A histidine sits on an exposed helix of the target, with an arginine one helical turn further along. Around them lie greasy side chains and several glutamates, so a binder here has to satisfy both oil and charge. The target is a LysR family transcriptional regulator from Gammaproteobacteria, a member of a large family of bacterial DNA-binding proteins; the chain shown may be only one domain.

Target sequence: MQHELSAISIFVTVVEAGSFVKAAEQLHLTRSAISKNIARLEDQLGVALFKRTTRSLSMTDEGALFYEHSRRALSEISVHDKFHRTLILSGFCLLKIAKIS

The binder is a 90-residue minibinder, and it begins as this reference: SHAFLYMIFQILEEVKPSSSFLKESRRKIFKLALKAGLEPSEEVRNLIKKAVILFIQVNQTKEGSKKAKKLEKKLKKTLKKLKKAIKKEQ

Structure prediction before any mutation:
Amino acid sequence: MQHELSAISIFVTVVEAGSFVKAAEQLHLTRSAISKNIARLEDQLGVALFKRTTRSLSMTDEGALFYEHSRRALSEISVHDKFHRTLILSGFCLLKIAKIS
Amino acid sequence: SHAFLYMIFQILEEVKPSSSFLKESRRKIFKLALKAGLEPSEEVRNLIKKAVILFIQVNQTKEGSKKAKKLEKKLKKTLKKLKKAIKKEQ
């Protein structure tokens, strides 16, 4: 199974880099690929993470909260990230979801 | 643990909702989980897990069936309980 960077990880990189262009350089992706992944994430979650009308990069309230949750989680779970991602990507076992601590 | 909500967010991203009800339900779960804060109580965590489980069960059930309607009702009730629990803790 070939894995791309998760859309959530791409989102965090965009926020920390301060621009789509800089994030694209850091991740070795096109600006279009960055934008496509962010749009997909926003569509799947049903919320906008960035404001569309500003000249500078600006997060929505939901974006700021999501970033804070994601940043804190990524700093904590690096050792176990592989197991959690495999569980999510391979399917949705209801018993395993109930056991998320 | 901050890993709990990150795992919930990844599950919500991966599931493809089969109806407009489920798209709206995913949005509500996501927004409530964000409001729950970085270290939600055991009660709030359990309600989030129950909501996610119900969301997946509805998504796996034939749209419009009696079973789906019963599960949708449970999901709505669970989301109301979750919202109340979060407000109590703020």

The histidine is His69 and the arginine Arg72. Nearby are Ile8, Leu41, Leu65, Phe66, Ala73, Leu74 and Ile77, with Glu62, Glu68 and Glu76 among them. Helix 1 of the binder lies along much of this surface, helix 2 reaches Gln44 to Val47 as well as Phe66, and helix 3 touches the region around Leu94 to Ile100. All structures and outcomes here are computed, not measured, so experiments could show different effects on binding.

## Trial 1

The edit is Y6T/L34K, in helices 1 and 2. It is predicted to be very harmful, and the reference stays. Before it, the binder's Tyr6 packs against Ile8, Ala73, Leu74 and Ile77, while Leu34 packs against Leu65 and Phe66 and its backbone hydrogen-bonds to His69. Afterwards the model finds no placement it trusts, so the new contacts cannot be read. A likely reason is that both edits put more polar groups against greasy target residues, though the two are not separated.

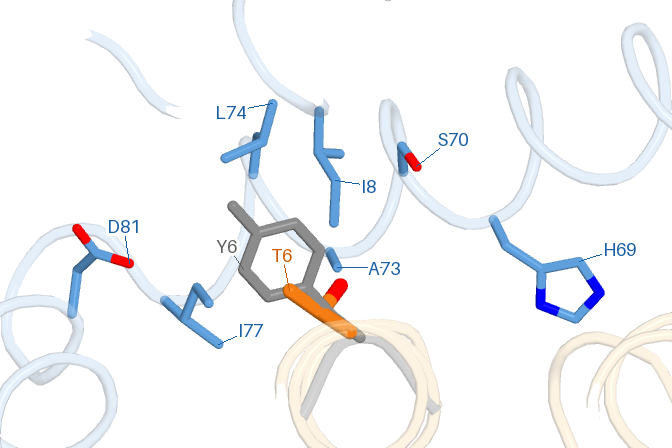
Y6T laid onto the earlier design's pose, with the old side chain gray, the new one orange and target residues including Ile8, Ala73, Leu74 and Ile77 blue. The close-ups each come from a single predicted structure, whose polar contacts are dashed; only those that persist from model to model count as bonds in the text.

## Trial 2

E14M/R27K changes helix 1 and helix 2. It is predicted to be harmless, close to level with the reference, and is not carried forward. The binder's Glu14 touches Ile88, Leu89 and Phe92; Met14 has no lasting target contact. Arg27 packs on Gly46, and Lys27 keeps that contact while adding Leu45. Lysine preserves the positive charge, which may be why this position tolerates the swap.

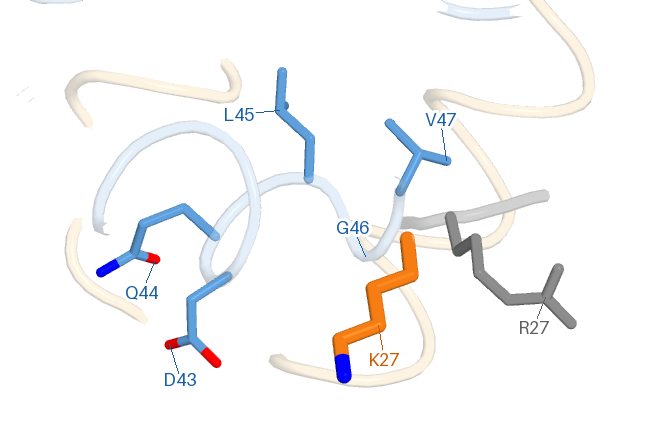
R27K beside the target's Gln44, Leu45, Gly46 and Val47.

## Trial 3

Both parts of L5I/E13L lie in helix 1. The pair is predicted to improve binding and becomes the new reference. The binder's Ile5 still packs on His69, as Leu5 did. Glu13 gives up a salt bridge with Arg40 and a contact with Leu41; Leu13 instead packs on Ile8, Leu41 and Gln44. The unchanged Gln10 also gains Ile8. The broader greasy contact at position 13 plausibly outweighs the lost salt bridge, but L5I may contribute too.

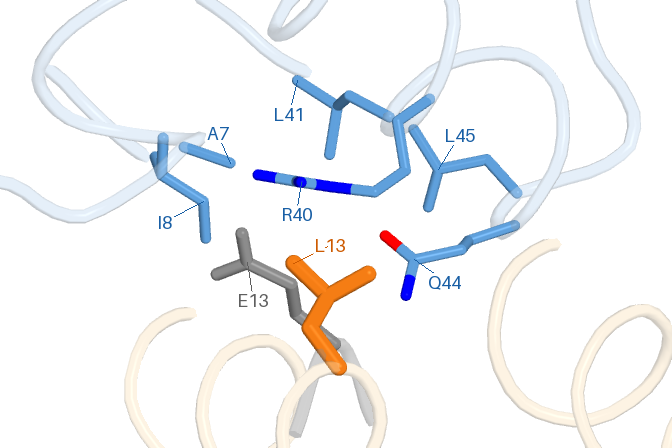
E13L near the target's Ile8, Arg40, Leu41 and Gln44.

## Trial 4

S1Y/L38A edits two loop positions. It is predicted to strongly destabilize the complex, so the reference holds. In the original contacts, the binder's Ser1 pairs backbone to backbone with Ser101, and Leu38 packs on Glu68, His69 and Arg72. The edited complex has no dependable modelled pose. Alanine is much smaller than leucine and may leave that patch poorly covered, but the larger Tyr1 could equally be at fault.

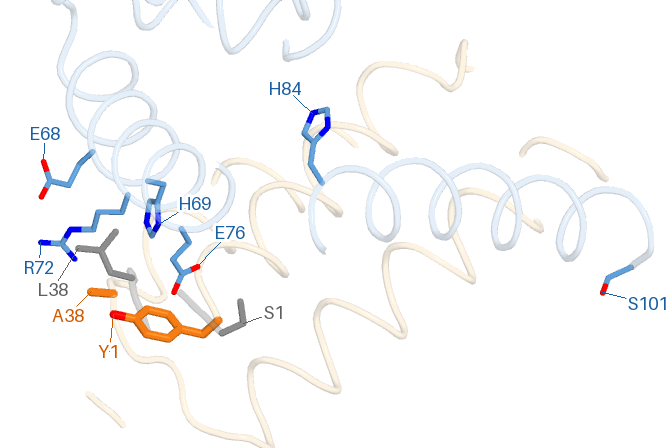
L38A and S1Y, with the target's Glu68, His69, Arg72 and Ser101 among the residues drawn.

## Trial 5

The next edit is F9V/K49E, in helices 1 and 3. It is expected to help, and it replaces the reference. The binder's Phe9 packs on Phe66 and His69; the smaller Val9 keeps only Phe66. Lys49 loses its hydrogen bonds to the backbone of Ala98 and Ile100, and Glu49 makes no steady contact. The whole pose shifts, however: Ser1 now hydrogen-bonds to Glu76, and Phe30 packs on Val47 and Phe66. The gain may come from this resettling, and neither edit can claim it alone.

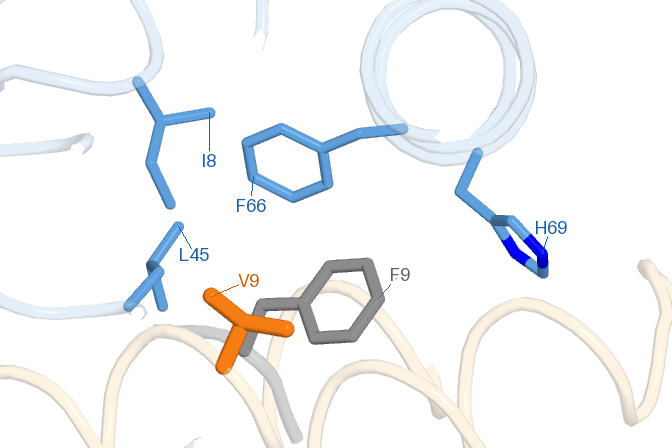
F9V beside the target's Ile8, Leu45, Phe66 and His69.

## Trial 6

R27F/Q57E alters helix 2 and helix 3. It is predicted to impair binding, and the reference is kept. The binder's Phe27 packs on Gln44, Leu45 and Gly46, more than Arg27 had with Gly46 alone. Gln57 makes only marginal contact with Ala98 and Ser101, and Glu57 has none that lasts. The pose shifts, costing Ser1 its hydrogen bond to Glu76 and Ala3 its packing on Ala73. More contact at one position does not ensure a better complex.

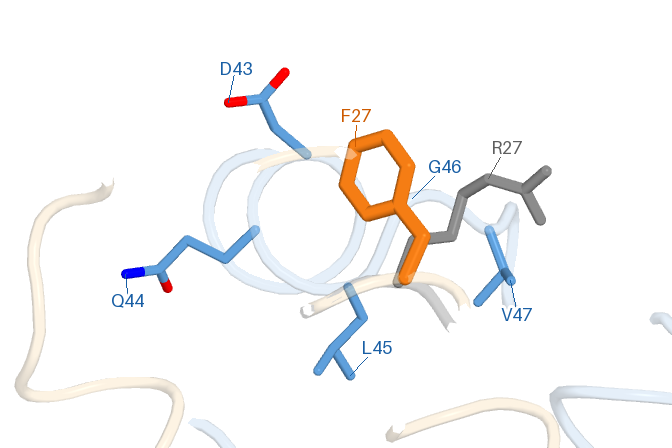
R27F near the target's Gln44, Leu45, Gly46 and Val47.

## Trial 7

With L38R/I53V, a loop and helix 3 change together. The edit is predicted to be harmful and is dropped. The binder's Leu38 packs on His69 and Arg72; Arg38 retains Arg72 but loses His69. Val53 gives up Ile53's packing on Leu94 for a faint touch on Ala98, and Ala3 loses Ala73. Two positive charges close together, Arg38 and the target's Arg72, probably repel each other.

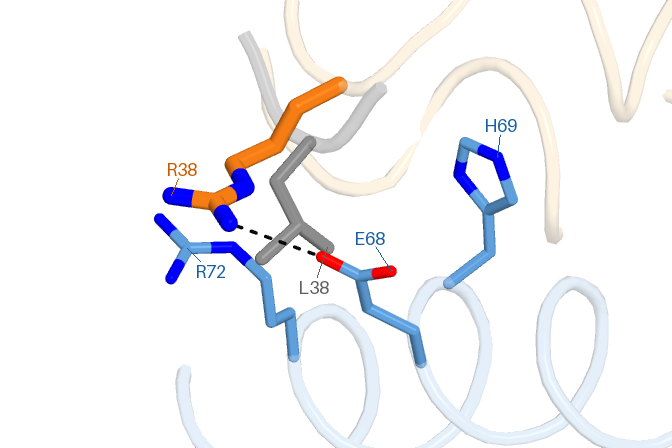
L38R facing the target's Glu68, His69 and Arg72.

## Trial 8

H2V/G37Y is next, at two loop positions. It is predicted to strongly impair binding, leaving the reference in place. The binder's His2 packs on Arg72 and Glu76 and hydrogen-bonds to Glu76 through both side chain and backbone. Val2 only packs on Glu76, and Ser1 loses its hydrogen bond there too. Tyr37 meets His69 no more closely than Gly37 did, although Ala36 gains a backbone hydrogen bond to His69. Valine's side chain cannot hydrogen-bond, a probable part of the loss.

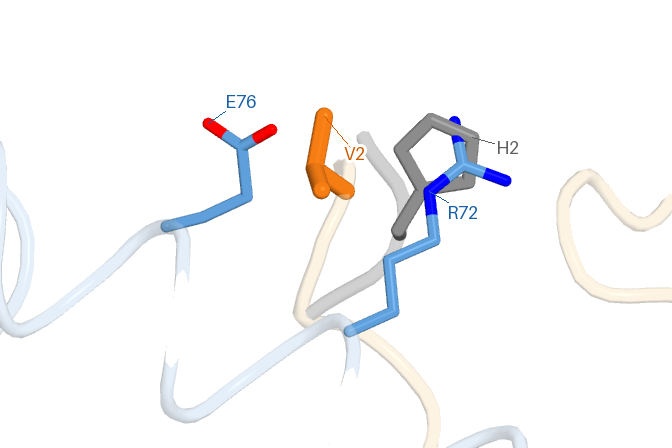
H2V with the target's Arg72 and Glu76.

## Trial 9

L13V/A33I, in helices 1 and 2, is expected to hurt, and the reference remains. The binder's Leu13 packs on Ile8, Leu41, Gln44 and Leu45. Val13 keeps Gln44 and Leu45 and gains a backbone hydrogen bond to Gln44, but loses the other two. Position 33 stays at the edge of His69 either way. Valine is shorter than leucine, which may explain the reduced reach, though A33I is not ruled out.

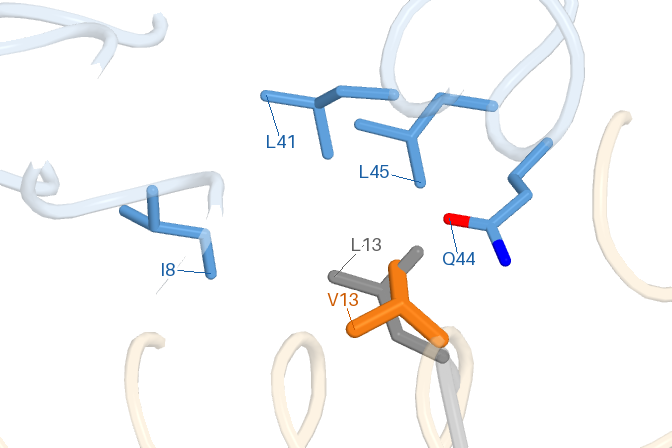
L13V among the target's Ile8, Leu41, Gln44 and Leu45.

## Trial 10

A3I/I53D places a larger side chain in helix 1 and a charged one in helix 3. It is predicted to stabilize the complex, and it becomes the reference. The binder's Ala3 packs on Ala73 and Leu87; Ile3 packs on Ala73 and Glu76. Ile53 loses Leu94, with no steady contact from Asp53, and Tyr6 loses Ser70. The bulkier Ile3 may fill its spot better, but the contact count does not settle which edit matters.

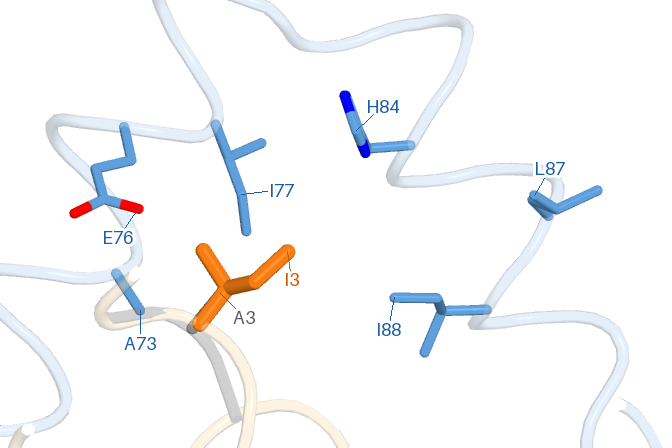
A3I near the target's Ala73, Glu76, Leu87 and Ile88.

## Trial 11

I5Y/V52I is predicted to be very harmful, and the reference does not move. In helix 1, the binder's Tyr5 still packs on His69, as Ile5 does. In helix 3, position 52 has no steady target contact before or after. Elsewhere His2 gains Ala73, Met7 gains Leu94 and Val9 gains Ile8. These contacts do not explain so large a drop.

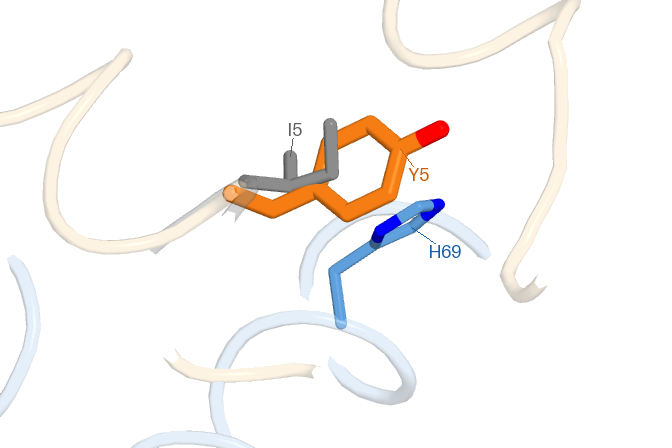
I5Y beside the target's His69.

## Trial 12

I3M/L34R edits helix 1 and helix 2. A large loss is predicted for the complex, and the reference stands. The binder's Ile3 packs on Ala73 and Glu76. Leu34 packs on Glu62, Leu65, Phe66 and His69, with a backbone hydrogen bond to His69. No reliable pose emerges for the edited pair. Placing arginine's charge against Leu65 and Phe66 is a plausible cost, but I3M is mixed in.

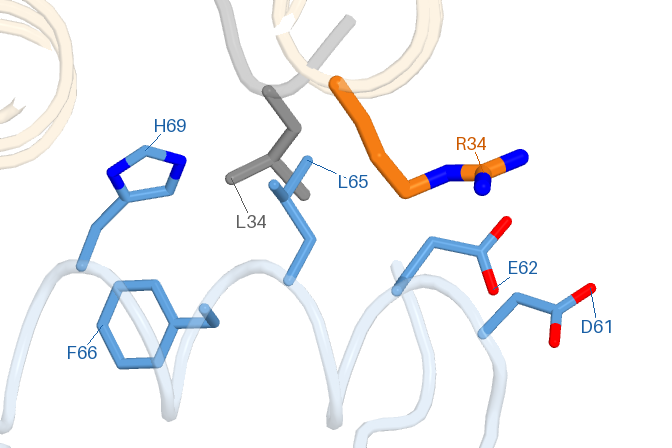
L34R with the target's Glu62, Leu65, Phe66 and His69.

## Trial 13

Y6I/G37A, in helix 1 and a loop, is predicted to be harmless: about even with the reference, which is retained. The binder's Tyr6 packs on Ile8, Ala73, Leu74 and Ile77, whereas Ile6 turns to Phe66, His69, Ser70 and Ala73. His2 gains a hydrogen bond to Arg72, while Lys31 loses its salt bridge with Glu62 and Leu34 its packing on His69. Ala37, like Gly37, only grazes His69. Gains and losses may roughly cancel.

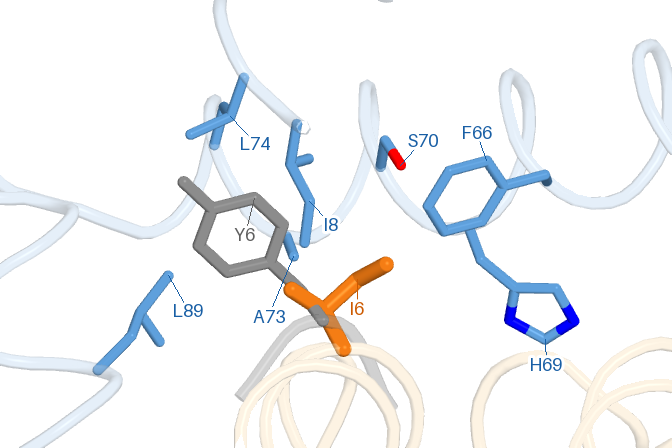
Y6I near the target's Ile8, Phe66, His69, Ala73 and Leu74.

## Trial 14

Q10M/R26W again spans helices 1 and 2. It is predicted to destabilize the complex severely, and the reference is unchanged. The binder's Gln10 packs on Ile8; Arg26 packs on Gln44 and its side chain hydrogen-bonds to that residue's backbone. The model gives no trustworthy pose afterwards. Tryptophan cannot keep arginine's positive charge, and its bulk may not fit, but Q10M is untested alone.

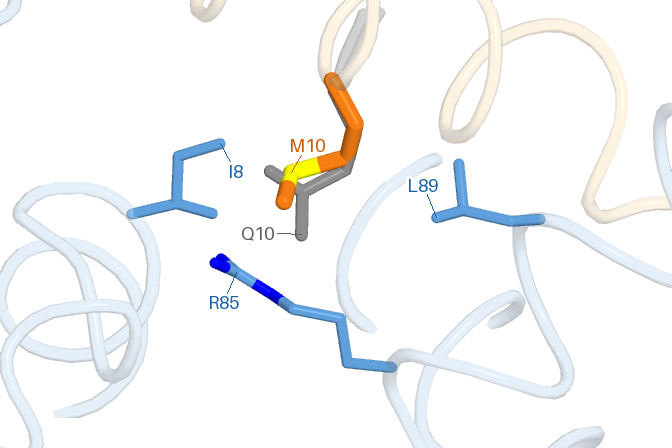
Q10M with the target's Ile8, Arg85 and Leu89.

## Trial 15

R26K/L38I is expected to hurt, so the reference persists. In helix 2, the binder's Lys26 keeps the hydrogen bond to the backbone of Gln44 but loses Arg26's packing on that residue. In the loop, Ile38 touches Glu68, His69 and Arg72, just as Leu38 does. Tyr6 gains Ser70, and Leu34 loses His69. The lost packing may matter, but the share of each edit is unknown.

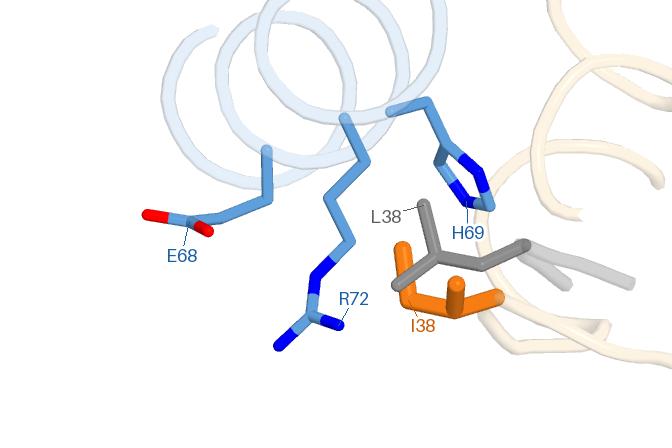
L38I facing the target's Glu68, His69 and Arg72.

## Trial 16

I11V/L38Y, in helix 1 and the loop, is predicted to impair binding and is set aside. The binder's Val11 keeps Ile11's contact with Cys93 and adds Gly91. Tyr38 still packs on Glu68, His69 and Arg72. His2 loses its backbone hydrogen bond to Glu76, a possible contributor; the contacts at the edited positions themselves offer no explanation.

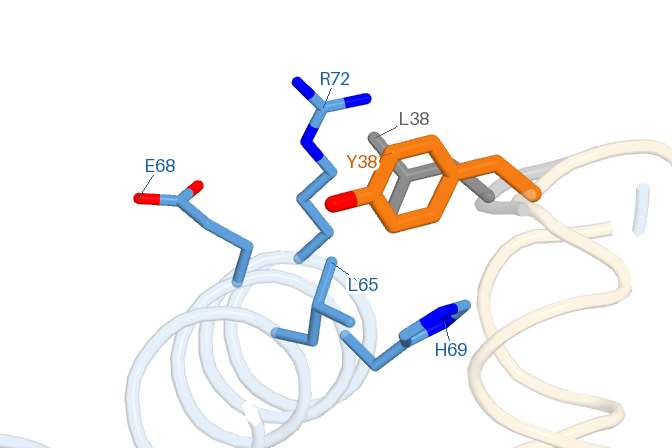
L38Y near the target's Leu65, Glu68, His69 and Arg72.

## Trial 17

Y6M/R26K is predicted to be harmful, and the reference stays. In helix 1, the binder's Met6 keeps Ile8 and Ala73, loses Leu74 and Ile77, and gains Phe66, His69 and Ser70. In helix 2, Lys26 again holds the backbone of Gln44 without packing on it. Gln10 also loses Ile8. The weaker hold on Gln44 may contribute, but Y6M cannot be excluded.

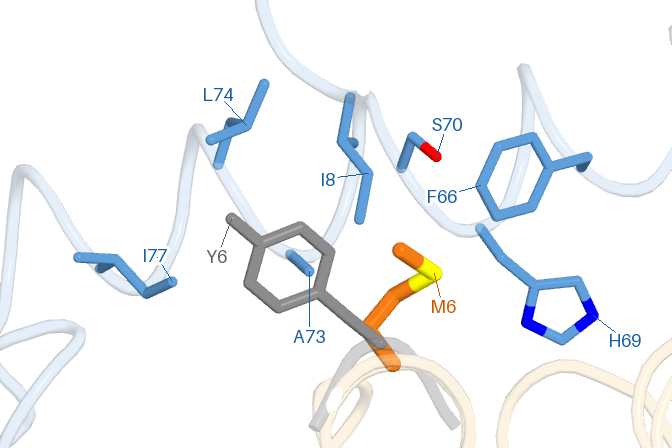
Y6M among the target's Ile8, Phe66, His69, Ala73, Leu74 and Ile77.

## What this target wants from a binder

The overall best is the design from trial 10, carrying A3I, L5I, F9V, E13L, K49E and I53D. It is predicted to be far better than the start: SHIFIYMIVQILLEVKPSSSFLKESRRKIFKLALKAGLEPSEEVRNLIEKAVDLFIQVNQTKEGSKKAKKLEKKLKKTLKKLKKAIKKEQ

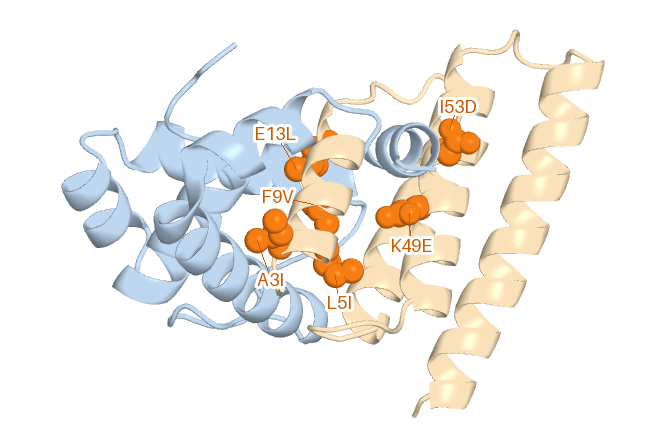
The whole final complex, target pale blue and binder pale orange, with the side chains that differ from the start as orange spheres.

The predictions favor a greasy helix 1 with well-chosen sizes. Leucine at 13 reaches Ile8, Leu41, Gln44 and Leu45, and both glutamate and valine fare worse in paired edits. Isoleucine at 3 and 5 and valine at 9 belong to the best design, though each arrives with a partner. Tyrosine at 6 covers Ile8, Ala73, Leu74 and Ile77; isoleucine looks comparable, while the edits containing threonine or methionine lose ground.

In helix 2, position 34 favors leucine against Leu65 and Phe66, and both edits placing a positive charge there fare far worse. Position 26 favors arginine, which both packs on Gln44 and bonds to its backbone. Position 27 accepts arginine or lysine.

Near the charged residues, His2 suits Glu76 by hydrogen bonding. Leu38 is the favored choice beside His69 and Arg72: every edit that replaces it is predicted to hurt, though always with a partner. A positive charge facing Arg72 is best avoided. Helix 3 seems less demanding, since the best design gives up contacts at 49 and 53.